The target was an acyl carrier protein from Actinomycetota, or possibly one domain of it. The binding site combined helical residues with neighbouring loops and offered both hydrophobic and acidic side chains. The binder was a 120-residue nanobody, numbered sequentially rather than by an antibody scheme.

Target sequence: MRKKGELVSDHTYEDRLAIREALQQFGRLNRPVAQLSDDSDLFAVGFTSHATVNVMLAIEDALDIEFPDELLNRSTFASIDSLAGAVQLSRGQL

Starting nanobody: EVQLVESGGGLVQPGGSLRLSCAASGFIRRILLYAWFRQAPGKEREFVAESMRNFDADYGASVVGRFTMSRDDSKNTVYLQMNSLRAEDTAVYYCAAIVRPGRGRARDYWGQGTLVTVSS

Predicted complex (target, then binder):
Amino acid sequence: MRKKGELVSDHTYEDRLAIREALQQFGRLNRPVAQLSDDSDLFAVGFTSHATVNVMLAIEDALDIEFPDELLNRSTFASIDSLAGAVQLSRGQL
Amino acid sequence: EVQLVESGGGLVQPGGSLRLSCAASGFIRRILLYAWFRQAPGKEREFVAESMRNFDADYGASVVGRFTMSRDDSKNTVYLQMNSLRAEDTAVYYCAAIVRPGRGRARDYWGQGTLVTVSS
């Protein structure tokens, strides 16, 4: 297991890249993901419930995690920042 | 092995109401999303409504304000209340769901459809 700081640094970039890729592939947003900042409101740019589930499943597959049911709410999927936080919480929960 | 079974379709007069149900059965860990679609003869399948777990439902523009989706996760069942029905609502209505099964990856499941006919 890598050191805490090293692990967090590596996962932060890896997580956000996986999130952006999933949004690009499955998000069906009304603008390119490259034009979004990490705090952009994804629902304001066309994120639907169906796309939300598909993006979540793509993230889970890419990062080999499963989002716990407690994180399945609108605020979790509102931005790349909130998704990244949920990914980290999903890794930390046993 | 997961199965979705719709019920409640039938013949109804314009302006009337009808309630569809869709029950999911099988080895299910979680139902992530329910959706309703419809297809009239000779037309493409049209999105009607969907609801992710813990989210408010979203509706297609042609039905918003007239149709209401609800779900009962304790019974693995979703409902579609259809009010103020019109002739253009005539279609086969399909229940769909994205399901985490008891074993394996999450995937889409579809019911066989139930016919709704709106006619005088």

On the target, the site comprised S49, H50, T52, V53, N54, M56, L57, E60, D69, R74 and F77 in helices, and E66, F67, L72 and N73 in loops. Every structure and outcome here was computed, and none was measured in an assay. Each candidate carried several nanobody replacements and was compared with the working design, the best found up to that point.

## Candidate 1

Replacing M with L at position 52 and R with F at position 53 in CDR2, and R with I at position 103 in CDR3, was predicted to improve binding. The arginine at 53 had only grazed target D69 and L72, whereas phenylalanine packed against target M56, L72 and F77, plausibly filling a hydrophobic patch. Binder L52 kept target T52 and V53 and exchanged F77 for S49, while position 103 made no lasting contact. All three replacements entered the working design.

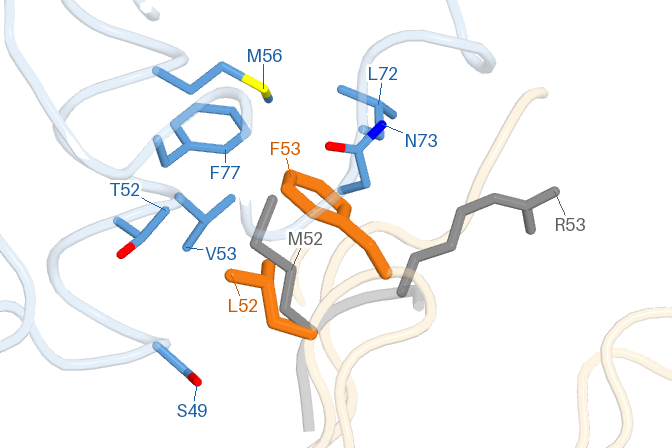
M to L at 52 and R to F at 53, with old side chains gray, new ones orange, and target residues including T52, M56, L72 and F77 blue. Throughout, dashed lines are the polar contacts of just the one model drawn; the discussion ignores those that don't recur across predictions.

## Candidate 2

Four replacements, R to F at position 30, L to I at 32, F to I at 53 and R to K at 100, were predicted to impair binding severely. Binder position 30 in CDR1 lost its salt bridge to target D69. The smaller I53 reached only target L72, and K100 in CDR3 bridged to target E66 but no longer to E60. Binder I32 preserved the leucine's contacts, so lost charge pairs and reduced hydrophobic coverage were the likelier causes.

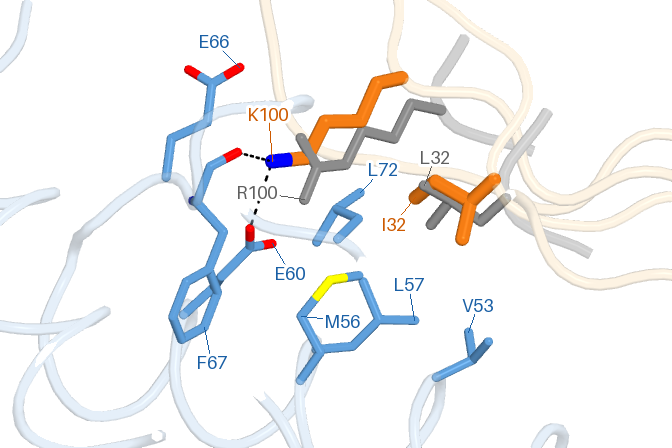
R to K at 100 and L to I at 32, beside target V53, M56, E60 and E66.

## Candidate 3

Combining L to F at position 32, L to K at 33, F to I at 55 and R to H at 100 was predicted to destabilize the complex greatly. No reliable pose emerged, so only the former contacts could be read. Binder L32 had rested on target V53 and M56, L33 on H50, and F55 on F43, N73 and R74. Histidine, being shorter and mostly neutral, was probably a poor substitute for an arginine paired with target E60 and E66.

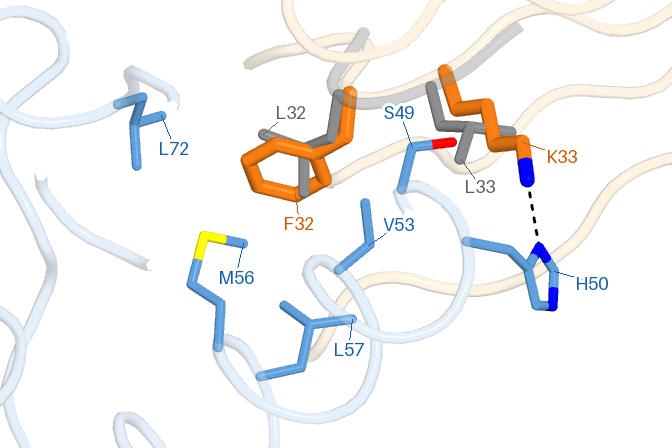
L to F at 32 and L to K at 33, near target H50, V53 and M56.

## Candidate 4

With L to N at position 52 and F to E at 53, binding was predicted to be strongly impaired. Binder N52 only brushed target S49, T52 and V53, and E53 held no stable contact where the ring had covered target M56, L72 and F77. Burying an amide and a carboxylate against this largely nonpolar surface would cost them their hydration, which may explain the loss.

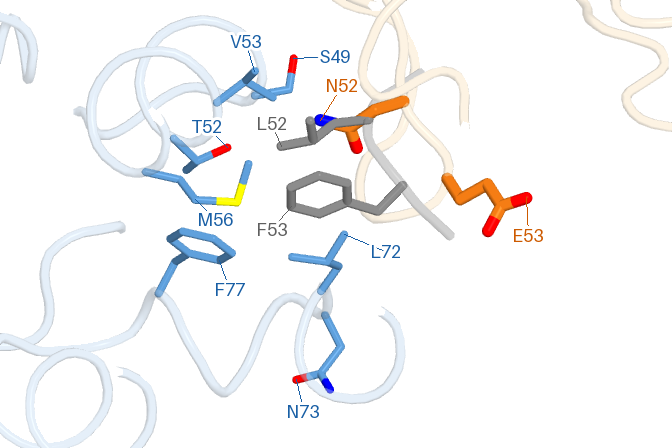
L to N at 52 and F to E at 53, with target T52, V53, M56, L72 and F77.

## Candidate 5

The replacements L to A at position 32, E to G at 50 and R to K at 100 were predicted to destabilize the complex markedly. Alanine no longer reached target V53 and M56, and glycine gave up the CDR2 glutamate's hydrogen bonds to target H50. Binder K100 retained salt bridges to both target E60 and E66, although binder R29 lost its bridge to E66. The two truncations seemed more likely culprits than the lysine.

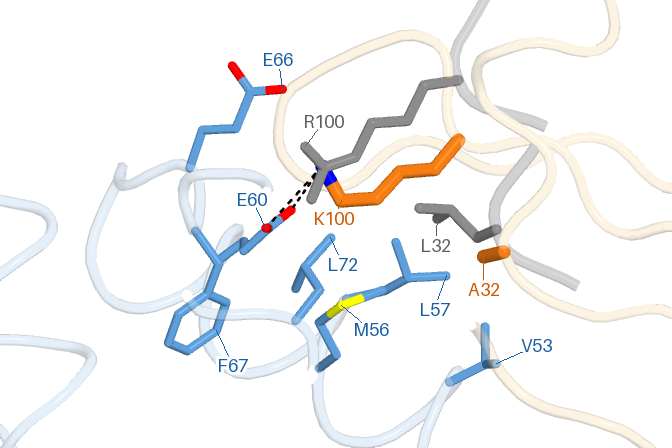
R to K at 100 and L to A at 32, near target V53, M56, E60 and E66.

## Candidate 6

Together, Y to M at position 34, F to L at 55, D to N at 58 and A to S at 106 were predicted to stabilize the complex. Binder L55 kept only target R74 of the ring's partners, N58 lost the aspartate's hydrogen bond to target S49, and S106 let go of target L57. Position 34 remained out of contact. Elsewhere, binder L32 gained target L57, L33 gained S49, and E50 moved its hydrogen bonding from target H50 to S49. Because the replaced residues gained no contacts, any benefit was probably indirect. This candidate became the working design.

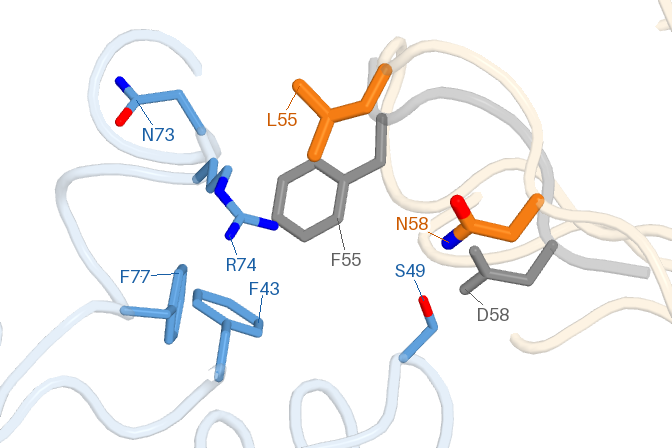
F to L at 55 and D to N at 58, with target F43, S49, N73 and R74.

## Candidate 7

Changing I to T at position 28, R to G at 30 and F to K at 53 was predicted to impair binding substantially. Position 28 had no steady contact before or after. Glycine removed the salt bridge to target D69, and binder K53 formed one in its place, but abandoned the ring's packing on target T52, M56, L72, N73 and F77. One charge pair apparently could not make up for that buried surface.

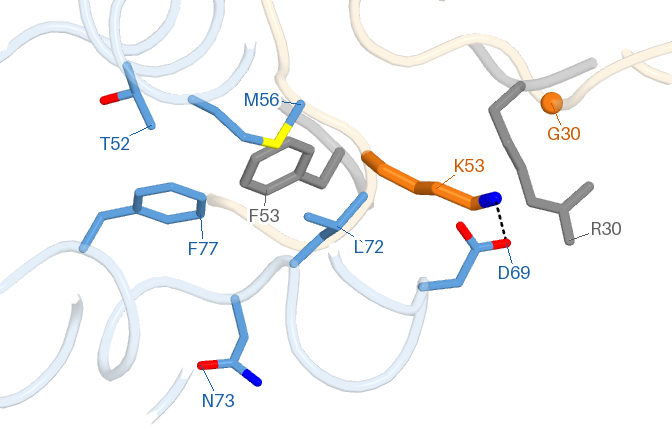
F to K at 53 and R to G at 30, beside target M56, D69, L72 and F77.

## Candidate 8

The set R to Y at position 29, L to S at 52, F to L at 53 and I to L at 98 was predicted to destabilize the complex severely. The binder could not be placed with confidence. Tyrosine lacked the charge that had paired binder R29 with target E66, and both CDR2 side chains shrank. Binder I98 had packed on target H50 and V53, but the effect of reshaping it could not be separated from the rest.

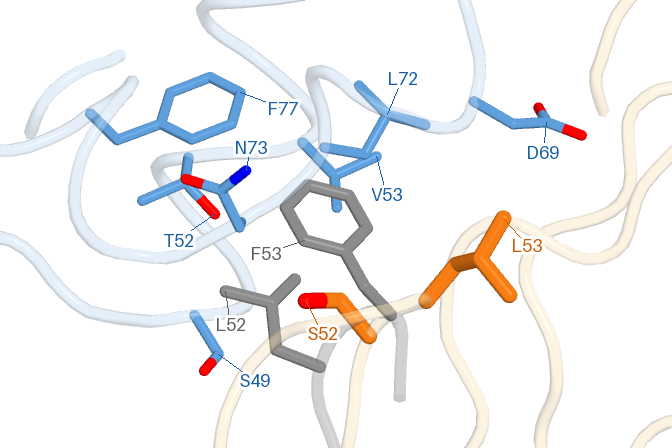
F to L at 53 and L to S at 52, with target S49, T52, L72 and F77.

## Candidate 9

Replacing R with S at positions 29 and 30, and F with K at 53, was predicted to impair binding greatly. The resulting pose was unreliable. Short, neutral serines could not reproduce the salt bridges to target E66 and D69, and the aromatic ring disappeared too, so both kinds of anchor were presumably lost at once.

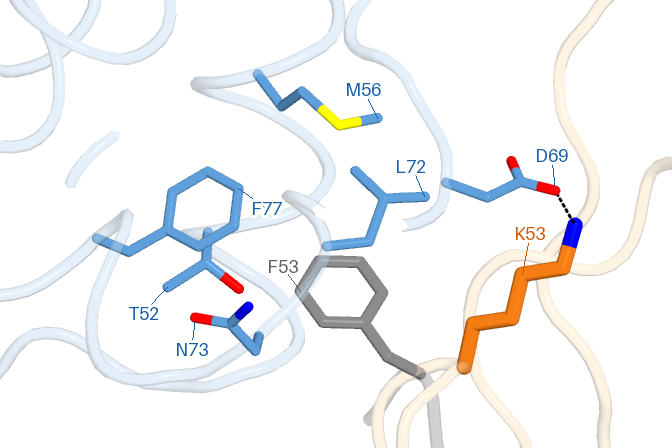
F to K at 53, near target M56, D69, L72 and F77.

## Candidate 10

For L to M at position 32, L to S at 33 and R to S at 100, the prediction was a strongly destabilized complex. No dependable pose was obtained. The binder leucines had spanned target S49, H50, V53, M56 and L57, while R100 had bridged to target E60, lain against E66 and hydrogen-bonded to the F67 backbone. Serine was probably too short for either role, and methionine's own effect remained unknown.

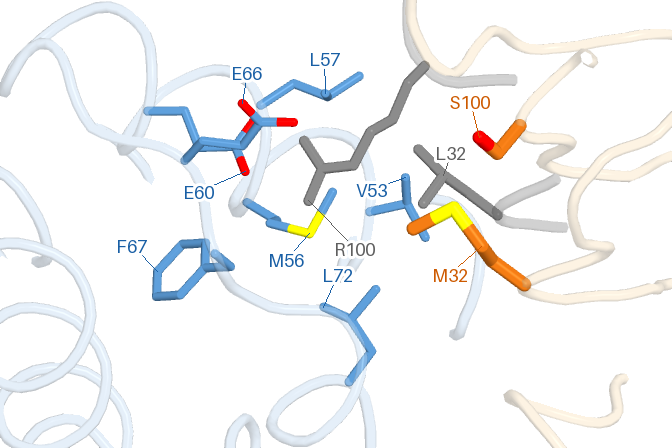
L to M at 32 and R to S at 100, with target V53, M56, E60, E66 and F67.

## Candidate 11

The pair I to V at position 28 and A to S at 57 was predicted to impair binding. Neither position touched the target consistently, before or after. Binder S106 gained target L57, but L32 lost it, L52 lost target T52, and R107 lost a hydrogen bond to target N54. The contacts did not reveal how the replacements caused these shifts.

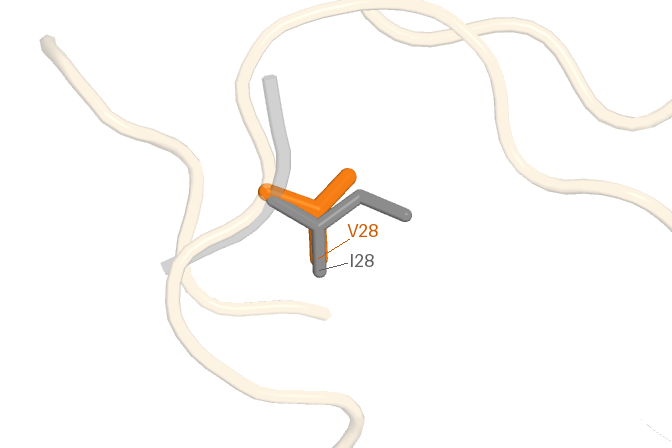
I to V at 28, with no target residue close enough to draw.

## Candidate 12

Introducing R to K at position 29, L to I at 52, F to L at 53 and L to I at 55 was predicted to destabilize the complex substantially. Binder K29 kept the bridge to target E66, while I52 traded target T52 for V53 and I55 traded R74 for N73. Binder L53 retained only target L72, and the pose shifted, separating binder R107 from target N54 and L57. Hydrophobicity alone seemed insufficient at position 53 without the ring's breadth.

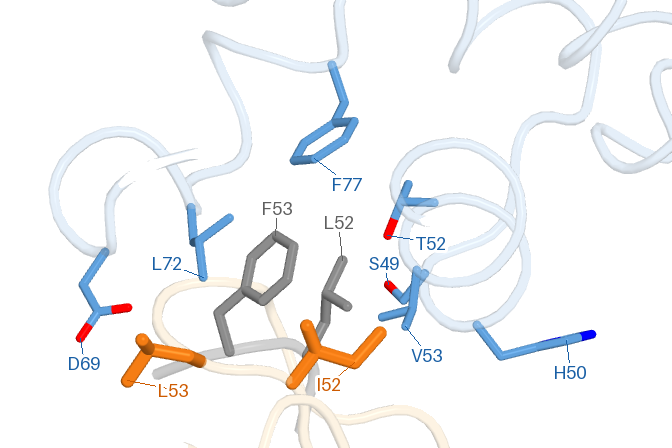
F to L at 53 and L to I at 52, near target S49, V53, L72 and F77.

## Candidate 13

With L to I at position 33, L to R at 52, F to I at 53 and R to I at 107, severely impaired binding was predicted. The binder's placement was uncertain. A bulky cation at 52 may have crowded target S49 and T52, and isoleucine at 107 could not supply the side-chain hydrogen bond to target N54. The ring at 53 was again absent.

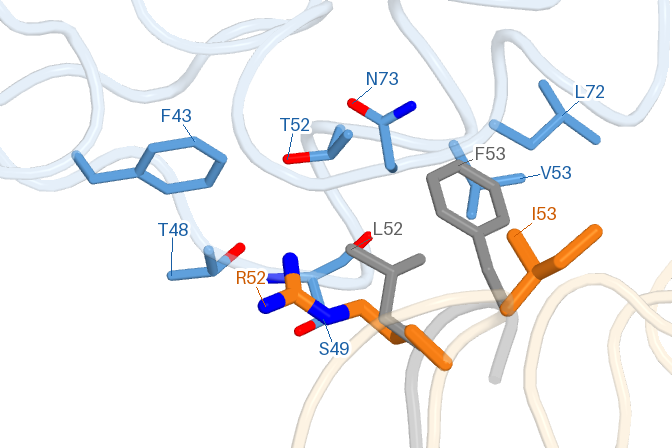
L to R at 52 and F to I at 53, laid onto the earlier design's pose, with target S49, T52 and L72.

## Candidate 14

The replacements L to V at position 32 and F to Y at 53 were predicted to destabilize the complex greatly. Both were chemically conservative, yet no credible pose remained. Valine may have fallen short of target V53, M56 and L57, or the tyrosine hydroxyl may have fitted poorly among target M56, L72 and F77.

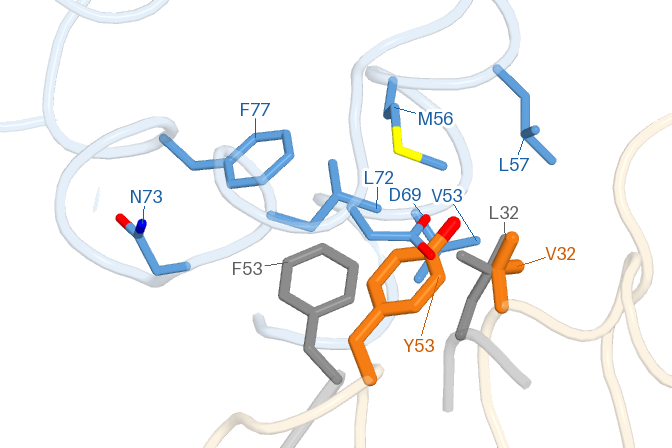
F to Y at 53 and L to V at 32, beside target V53, M56, L72 and F77.

## Candidate 15

Pairing N to G at position 54 with A to S at 57 was predicted to improve binding. Neither CDR2 position held a steady contact before or after, but binder D56 gained packing on target R74 while L52 lost target T52. Glycine may have eased the loop's backbone geometry, although the contacts did not establish this. The same serine had appeared in candidate 11 with the opposite outcome, so its contribution was unclear. Both replacements were carried into the working design.

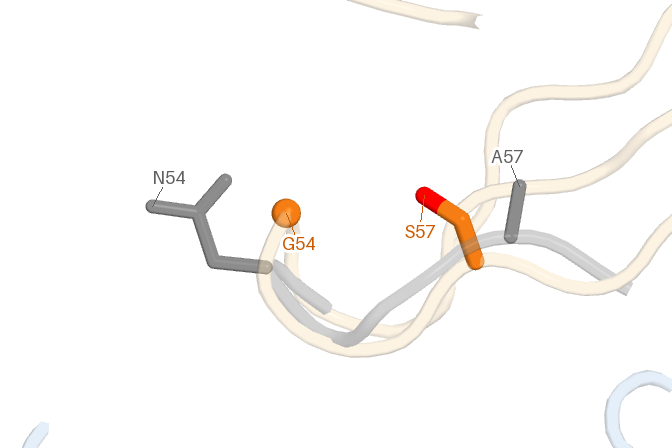
N to G at 54 and A to S at 57, with no target residue near enough to draw.

## Candidate 16

Changing L to T at position 32 and D to N at 108 was predicted to impair binding strongly. No pose could be assigned confidently. Binder D108 had only skimmed target H50, whereas L32 had packed on target V53, M56 and L57. The shorter, polar threonine was therefore the more plausible cause.

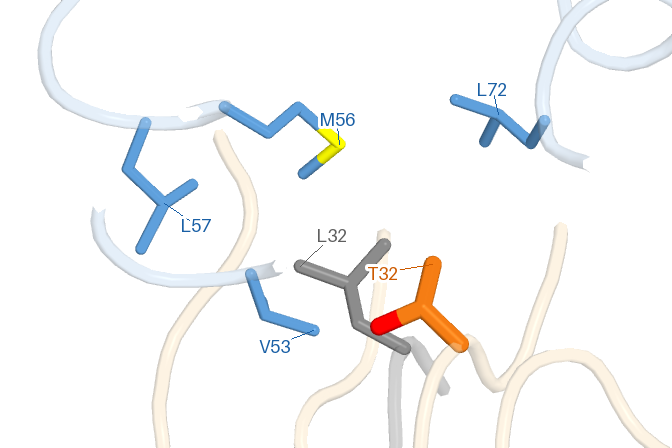
L to T at 32, with target V53, M56, L57 and L72.

## Final design and target preferences

Candidate 15 was the best overall, combining its own replacements with those of candidates 1 and 6. It was predicted to bind far better than the starting nanobody, with a confidently modelled interface.

Final sequence: EVQLVESGGGLVQPGGSLRLSCAASGFIRRILLMAWFRQAPGKEREFVAESLFGLDSNYGASVVGRFTMSRDDSKNTVYLQMNSLRAEDTAVYYCAAIVRPGIGRSRDYWGQGTLVTVSS

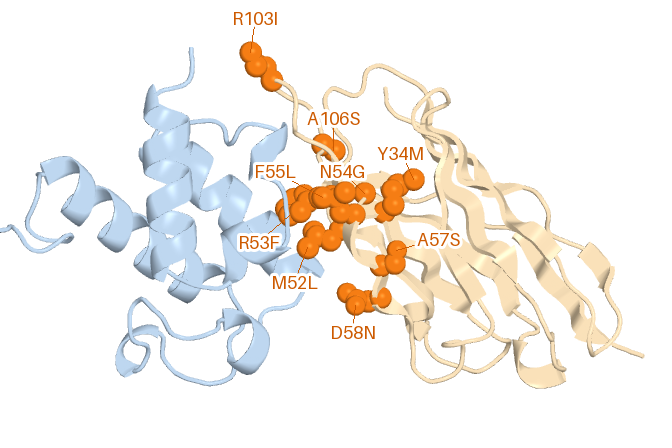
The final complex, with the target pale blue, the binder pale orange, and side chains that differ from the start as orange spheres.

No replacement was tested alone, so these preferences were inferred. The predictions favored a hydrophobic centre, with binder F53 on target M56, L72 and F77, and L32 on target V53, M56 and L57. Every candidate replacing either residue fared much worse, even with close analogues. Binder L33, L52 and I98 extended this packing over target S49, H50 and V53.

Around that centre, the predictions favored long, positive side chains: binder R29 at target E66, R30 at D69, and R100 at E60 and the F67 backbone. Binder E50 and R107 added hydrogen bonds to target S49 and N54. Binder positions 34, 54, 55, 57, 58, 103 and 106 accepted change in the combinations retained. The predictions argued against shrinking the central hydrophobic side chains, making them polar or charged, and stripping the arginines that faced the target's acidic residues.